# Editing a helical minibinder against a Bacillota dUTP diphosphatase

The starting design is an 85-residue minibinder that lays two helices along a largely helical surface of its target, a dUTP diphosphatase from Bacillota. All structures and effects on binding described here are computed predictions, not measurements.

Target sequence: MDKLEEVFRMQEALNREIDSLRHLEGIGREEWLQRLTLATLSELAEMLDGVNFKWWKNPKDVDEDYVKEEIVDLFHFFVSMALRSGMDAQELFSRYVRKNQENFDRQHGKSRKPGYDVHEMEGET

Starting design: NDEEEEFALMAAVAAIIAELIKSFRKLYKKKAEGSDEELKEEYKEEAEEYIEEAKKVFRKFYRNIFDDDDDEEFEKAWEKVMSLV

On the binder's first helix, F24, L27 and Y28 gather around target E31. On its second, Y50, A54, V57 and F61 cover a mostly nonpolar strip from target L38 to L48, with K60 and N64 making polar contacts alongside. Every edit is to the binder, and each variant is built on and compared with the running best.

## Y50L + N64Q + D67V

Binder Y50 rests on target L38 and hydrogen-bonds to the Q34 backbone. Binder N64 hydrogen-bonds to target A45 and D49, and D67 pairs with target K54. For this variant, predicted affinity falls sharply. No reliable bound structure emerges, so the loss cannot be traced to any one edit.

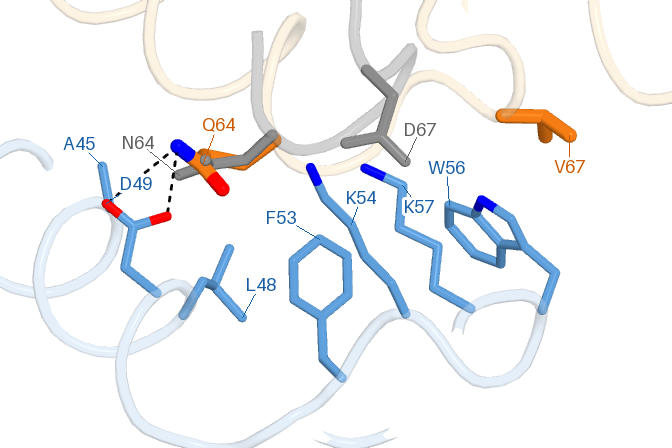
N64Q and D67V near target A45, L48, D49 and K54, with old side chains gray, new ones orange and target residues blue. The close-ups each come from a single predicted structure, whose polar contacts are dashed; some don't hold up in repeat predictions, and the text doesn't count them.

## E53D + K60E + D67E

Binder E53 grazes target L38, while K60 and D67 form salt bridges with target E46 and K54, respectively. Introducing these edits brings no real shift in predicted binding. E60 faces a like charge in target E46, but E67 keeps its bridge and binder E6 gains one to target K54, which may compensate.

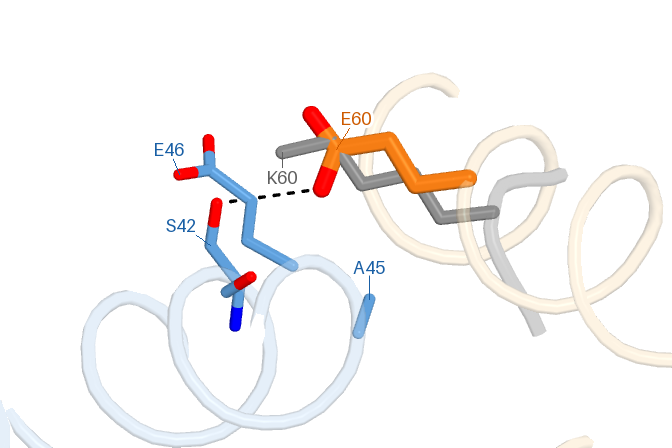
K60E beside target S42, A45 and E46.

## S23A

Binder S23, on the first helix, only brushes target Q34. Modeling suggests that the binder retains its affinity upon S23A. Alanine makes the same marginal contact, so the hydroxyl appears to add little.

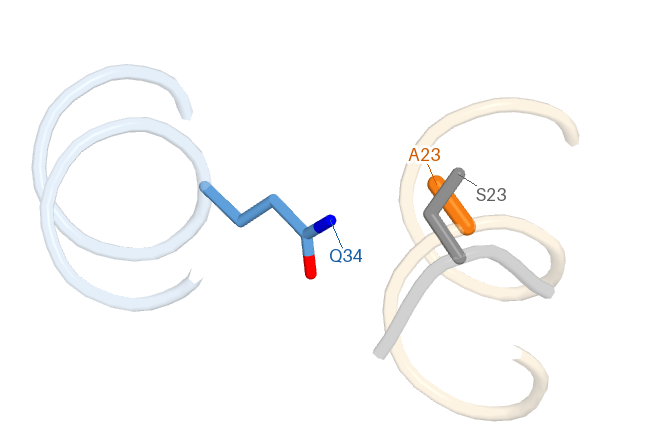
S23A beside target Q34.

## S23Y + Y50N + K60P

Binder S23 and Y50 lie by target Q34, and K60 contacts target S42, A45 and E46. Predicted affinity drops far below that of the running best. The binder cannot be placed with confidence. Proline may disrupt the second helix, though the other edits could also contribute.

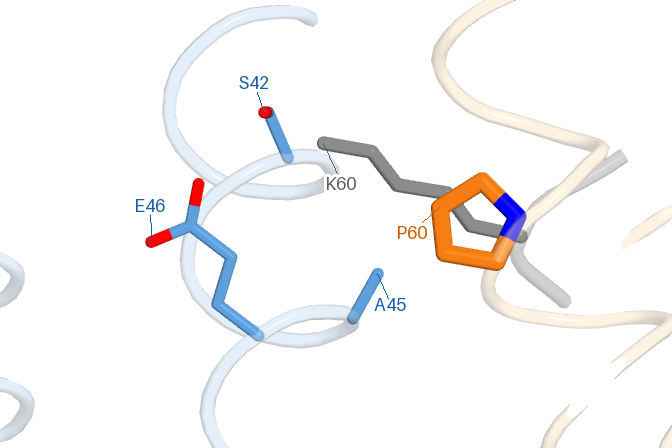
K60P beside target S42, A45 and E46.

## E46K + K60S + F61E

Binder E46 pairs with target R35, and K60 with the target's own E46, while binder F61 covers target L41, L44, A45 and L48. Together the edits bring a steep decline in computed binding. There is no dependable structure to inspect, but placing a carboxylate against nonpolar residues is a plausible cost.

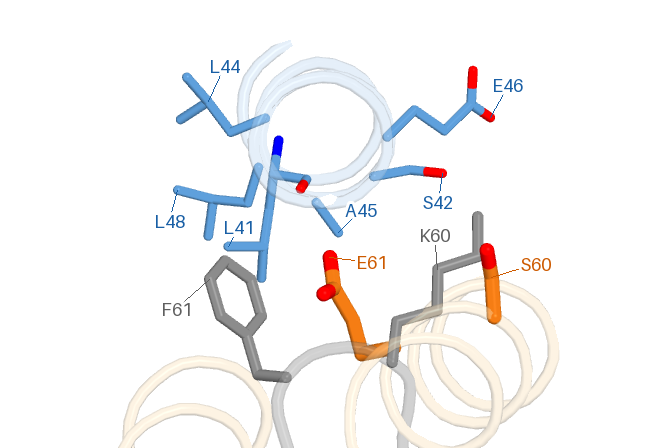
F61E and K60S near target L41, S42, L44, A45, E46 and L48.

## E46R

This edit reverses the charge of binder E46, the second-helix partner of target R35. Modeling suggests that the binder gains affinity, and the variant becomes the running best. R46 forms a salt bridge with target E31, and binder Y50 settles against target Q34. These gains apparently outweigh the like charge of nearby target R35, which also loses its contacts with binder F24 and Y28.

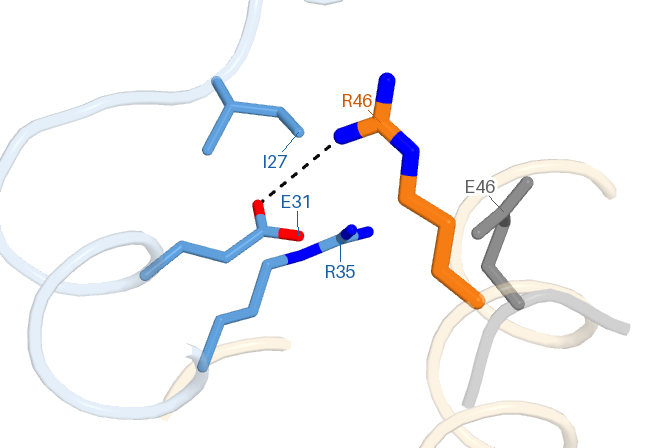
E46R among target I27, E31 and R35.

## R46K + K60E + F66S

Binder R46 and K60 bridge to target E31 and E46, respectively, whereas F66 has no steady partner. For this variant, predicted affinity falls. Both bridges vanish, leaving K46 near target R35 and E60 near target E46. Repulsion between like charges is a likely contributor.

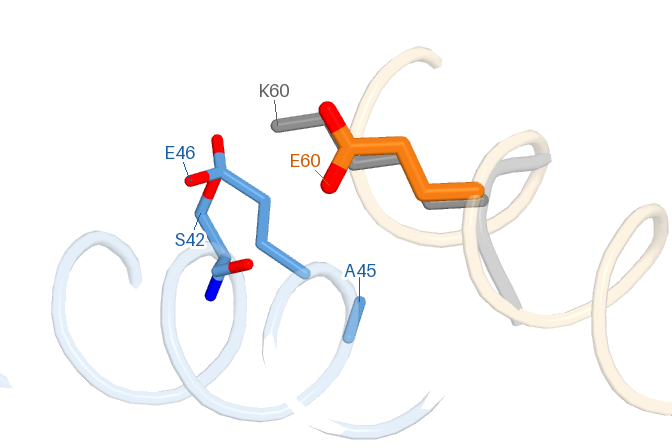
K60E beside target S42, A45 and E46.

## F66Y

Binder F66, late in the second helix, makes no lasting contact with the target. Introducing tyrosine leaves expected binding about where it was. Y66 only skims target K54, probably too lightly to matter.

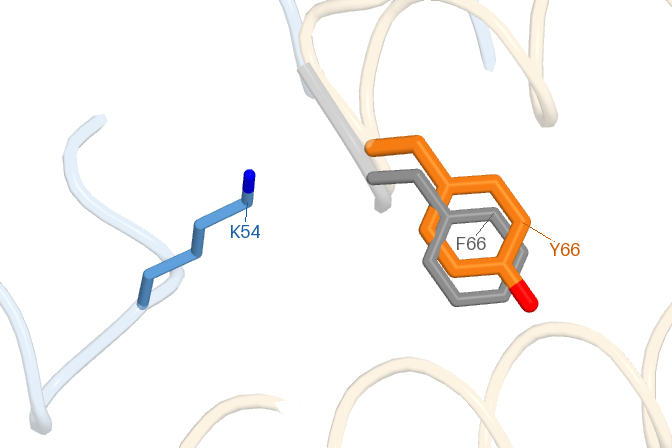
F66Y near target K54.

## E5L + F24Y + F61L

Binder E5 lies against target W56, F24 against target E31 and Q34, and F61 against target L41, A45 and L48. In the modeling, the binder loses affinity. L5 stays on target W56, and Y24 gains a hydrogen bond to target E31 as binder Y28 loses its hold there. The smaller L61 no longer reaches target L48. Either loss could contribute.

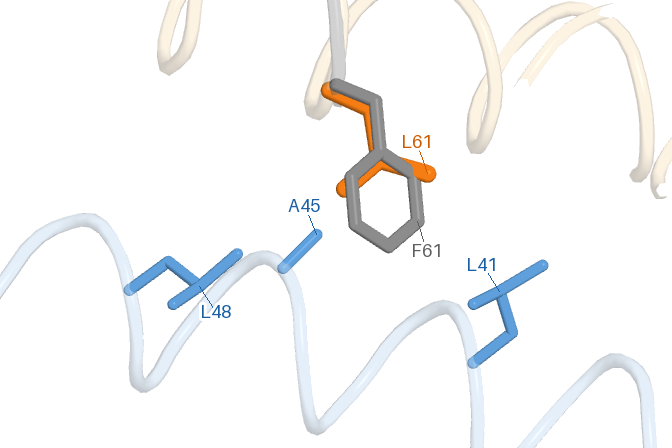
F61L beside target L41, A45 and L48.

## F24Y + R46Q + A54S

Binder F24 and R46 both engage target E31, and A54 sits against target L38. Predicted affinity falls relative to the running best. Y24 again hydrogen-bonds to target E31, but Q46 and S54 hardly touch their partners. The new bond seemingly cannot repay the lost salt bridge and nonpolar contact.

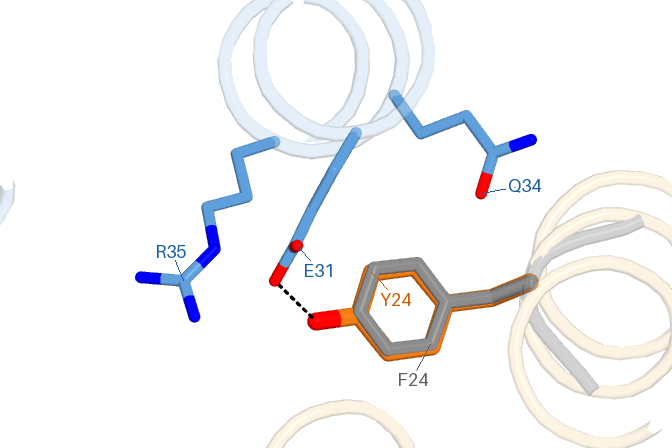
F24Y beside target E31, Q34 and R35.

## Y28R + R46N + F61S

Binder Y28 and R46 hold target E31, while F61 occupies the nonpolar strip. Replacing all three produces a large decline in predicted binding. No trustworthy complex results, so it is only an inference that losing the ring at 61 and the existing grip on target E31 is responsible.

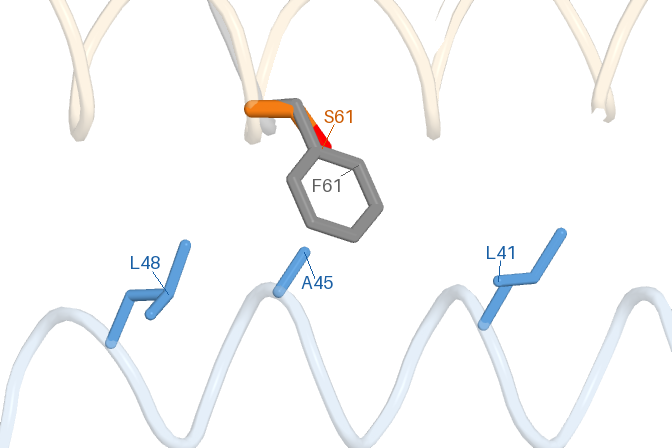
F61S beside target L41, A45 and L48.

## F24L

Binder F24 leans on target E31 and Q34. Modeling suggests that affinity is retained with leucine. L24 keeps only the contact with target Q34, implying that the ring is dispensable. The running best still carries E46R alone.

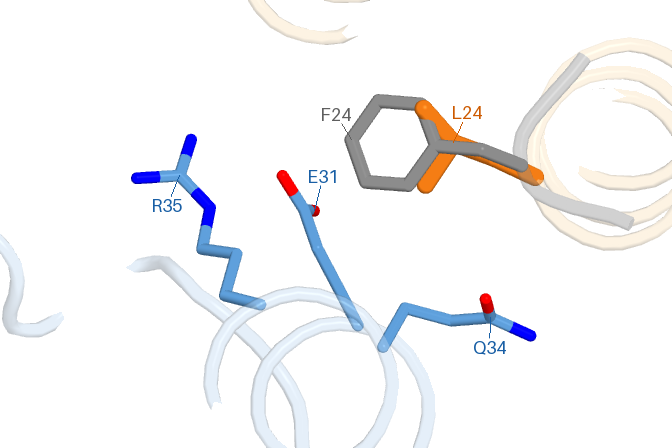
F24L beside target E31, Q34 and R35.

## Y50E

Binder Y50 lies across target Q34 and L38 and hydrogen-bonds to the backbone of the former. For the Y50E variant, predicted affinity falls. E50 trades these contacts for a salt bridge with target R35, which appears a poor substitute for a ring that covers leucine and a hydroxyl that reaches the backbone.

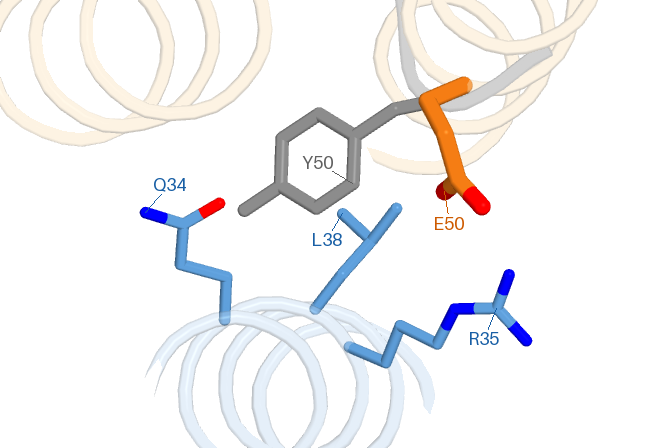
Y50E beside target Q34, R35 and L38.

## I16L + F24N + N64L

Binder I16 scarcely reaches target L41, and F24 rests on target E31 and Q34. Binder N64 touches target L48 and hydrogen-bonds to target A45 and D49. These edits yield an improvement in predicted binding, and all are carried forward.

L16 now meets target L41, and N24 hydrogen-bonds to target Q34. L64 nestles among target A45, L48, D49 and F53, with a backbone hydrogen bond to target K54, although binder F61 loses touch with target L48. Fuller nonpolar coverage may explain the gain, but no edit can be credited alone.

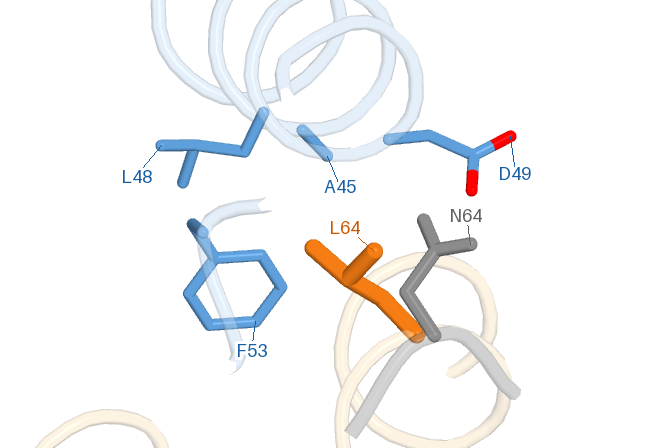
N64L among target A45, L48, D49 and F53.

## D2N + R46K + F61I

Binder D2 touches target W56, R46 pairs with target E31, and F61 covers target L41 and A45. Modeling suggests a loss of affinity. N2 and K46 keep those contacts, but I61 merely grazes target A45, and binder L64 slips off target L48. Thinner coverage of the strip is the likeliest cause.

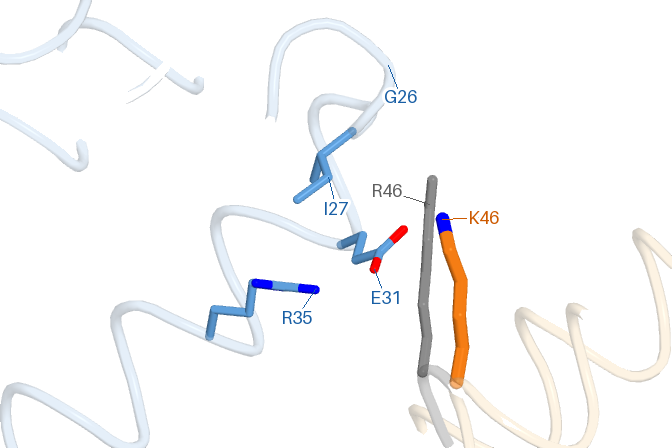
R46K near target I27, E31 and R35.

## D2E

Binder D2, at the start of the first helix, lies against target W56. With D2E, predicted affinity stays level, and the edit is not kept. E2 and binder E6 both gain salt bridges to target K57; the contacts do not explain why no benefit follows.

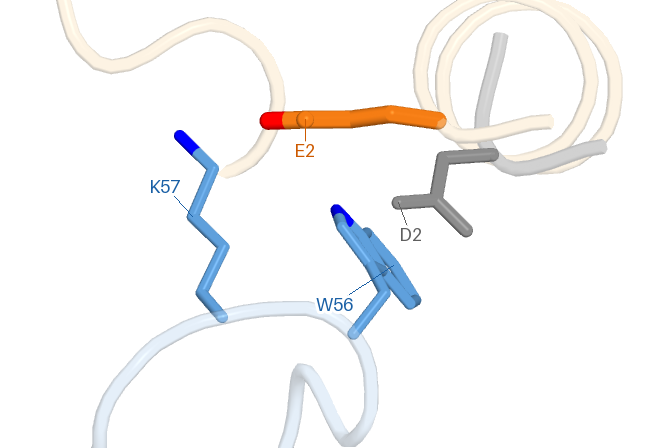
D2E beside target W56 and K57.

## F61W

In the running best, binder F61 contacts target L41 and A45. Introducing tryptophan improves computed binding, and the edit is kept. W61 extends to target L44 and L48 and hydrogen-bonds to the backbone of target L41. The indole probably suits this site by combining a broader nonpolar face with an NH donor.

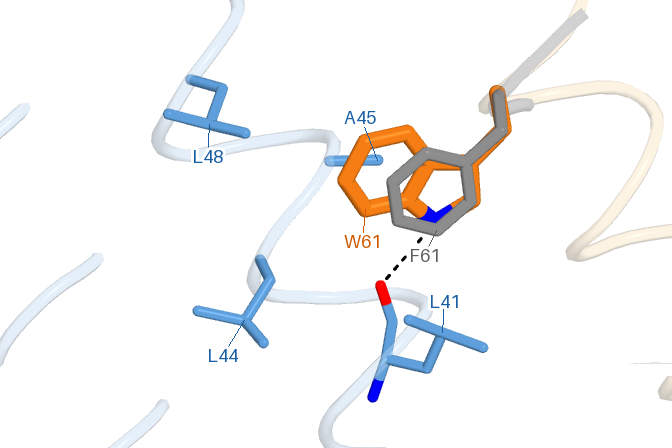
F61W beside target L41, L44, A45 and L48.

## E5I + Y28M + K55R

Binder E5 rests on target W55 and W56, Y28 hydrogen-bonds to target E31, and K55 has no steady partner. Modeling suggests that the binder gains affinity, and the edits are carried forward. I5 keeps the tryptophan contacts, and binder L9 joins it on target W56. M28 touches target E31 without the hydrogen bond, while R55 remains unengaged. A more nonpolar surface against the tryptophans plausibly helps, though E5I is not tested alone.

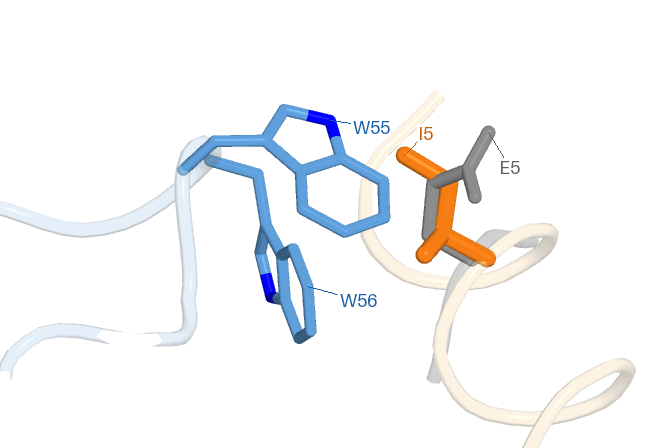
E5I beside target W55 and W56.

## The resulting design and what the target favors

The best design overall carries E5I + I16L + F24N + Y28M + E46R + K55R + F61W + N64L. It is predicted to bind far better than the starting design, with a confidently modeled interface.

Final design: NDEEIEFALMAAVAALIAELIKSNRKLMKKKAEGSDEELKEEYKERAEEYIEEARKVFRKWYRLIFDDDDDEEFEKAWEKVMSLV

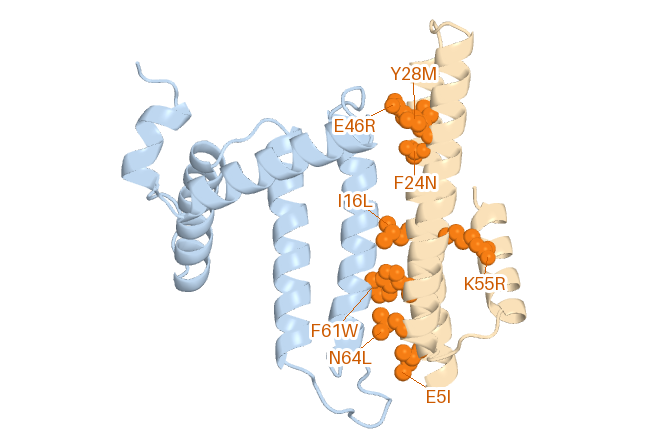
The final complex, with the target pale blue, the binder pale orange and side chains that differ from the start as orange spheres.

The predictions favor a binder that covers the target's strip from L38 to L48 with well-fitted nonpolar side chains. The clearest evidence is at binder position 61, where tryptophan outperforms phenylalanine, and position 50, where tyrosine outperforms glutamate. Both preferred residues pair an aromatic face with a hydrogen bond to the target backbone. Binder L16, A54, V57 and L64 complete this surface, and I5 and L9 meet the target's tryptophan loop, although their individual contributions are not isolated.

At the polar margins, the predictions favor arginine at binder position 46, paired with target E31. Lysine at binder position 60 complements target E46, though one variant loses that bridge at no net cost. Binder positions 2, 23, 24 and 66 tolerate modest changes.

The predictions argue against smaller or polar residues at binder position 61 and against replacing binder Y50 with a nonaromatic residue, since every such variant fares worse, albeit usually alongside other edits. They also discourage relying on extra salt bridges, which bring no gain at target K57 and do not make up for lost aromatic contact when formed with target R35.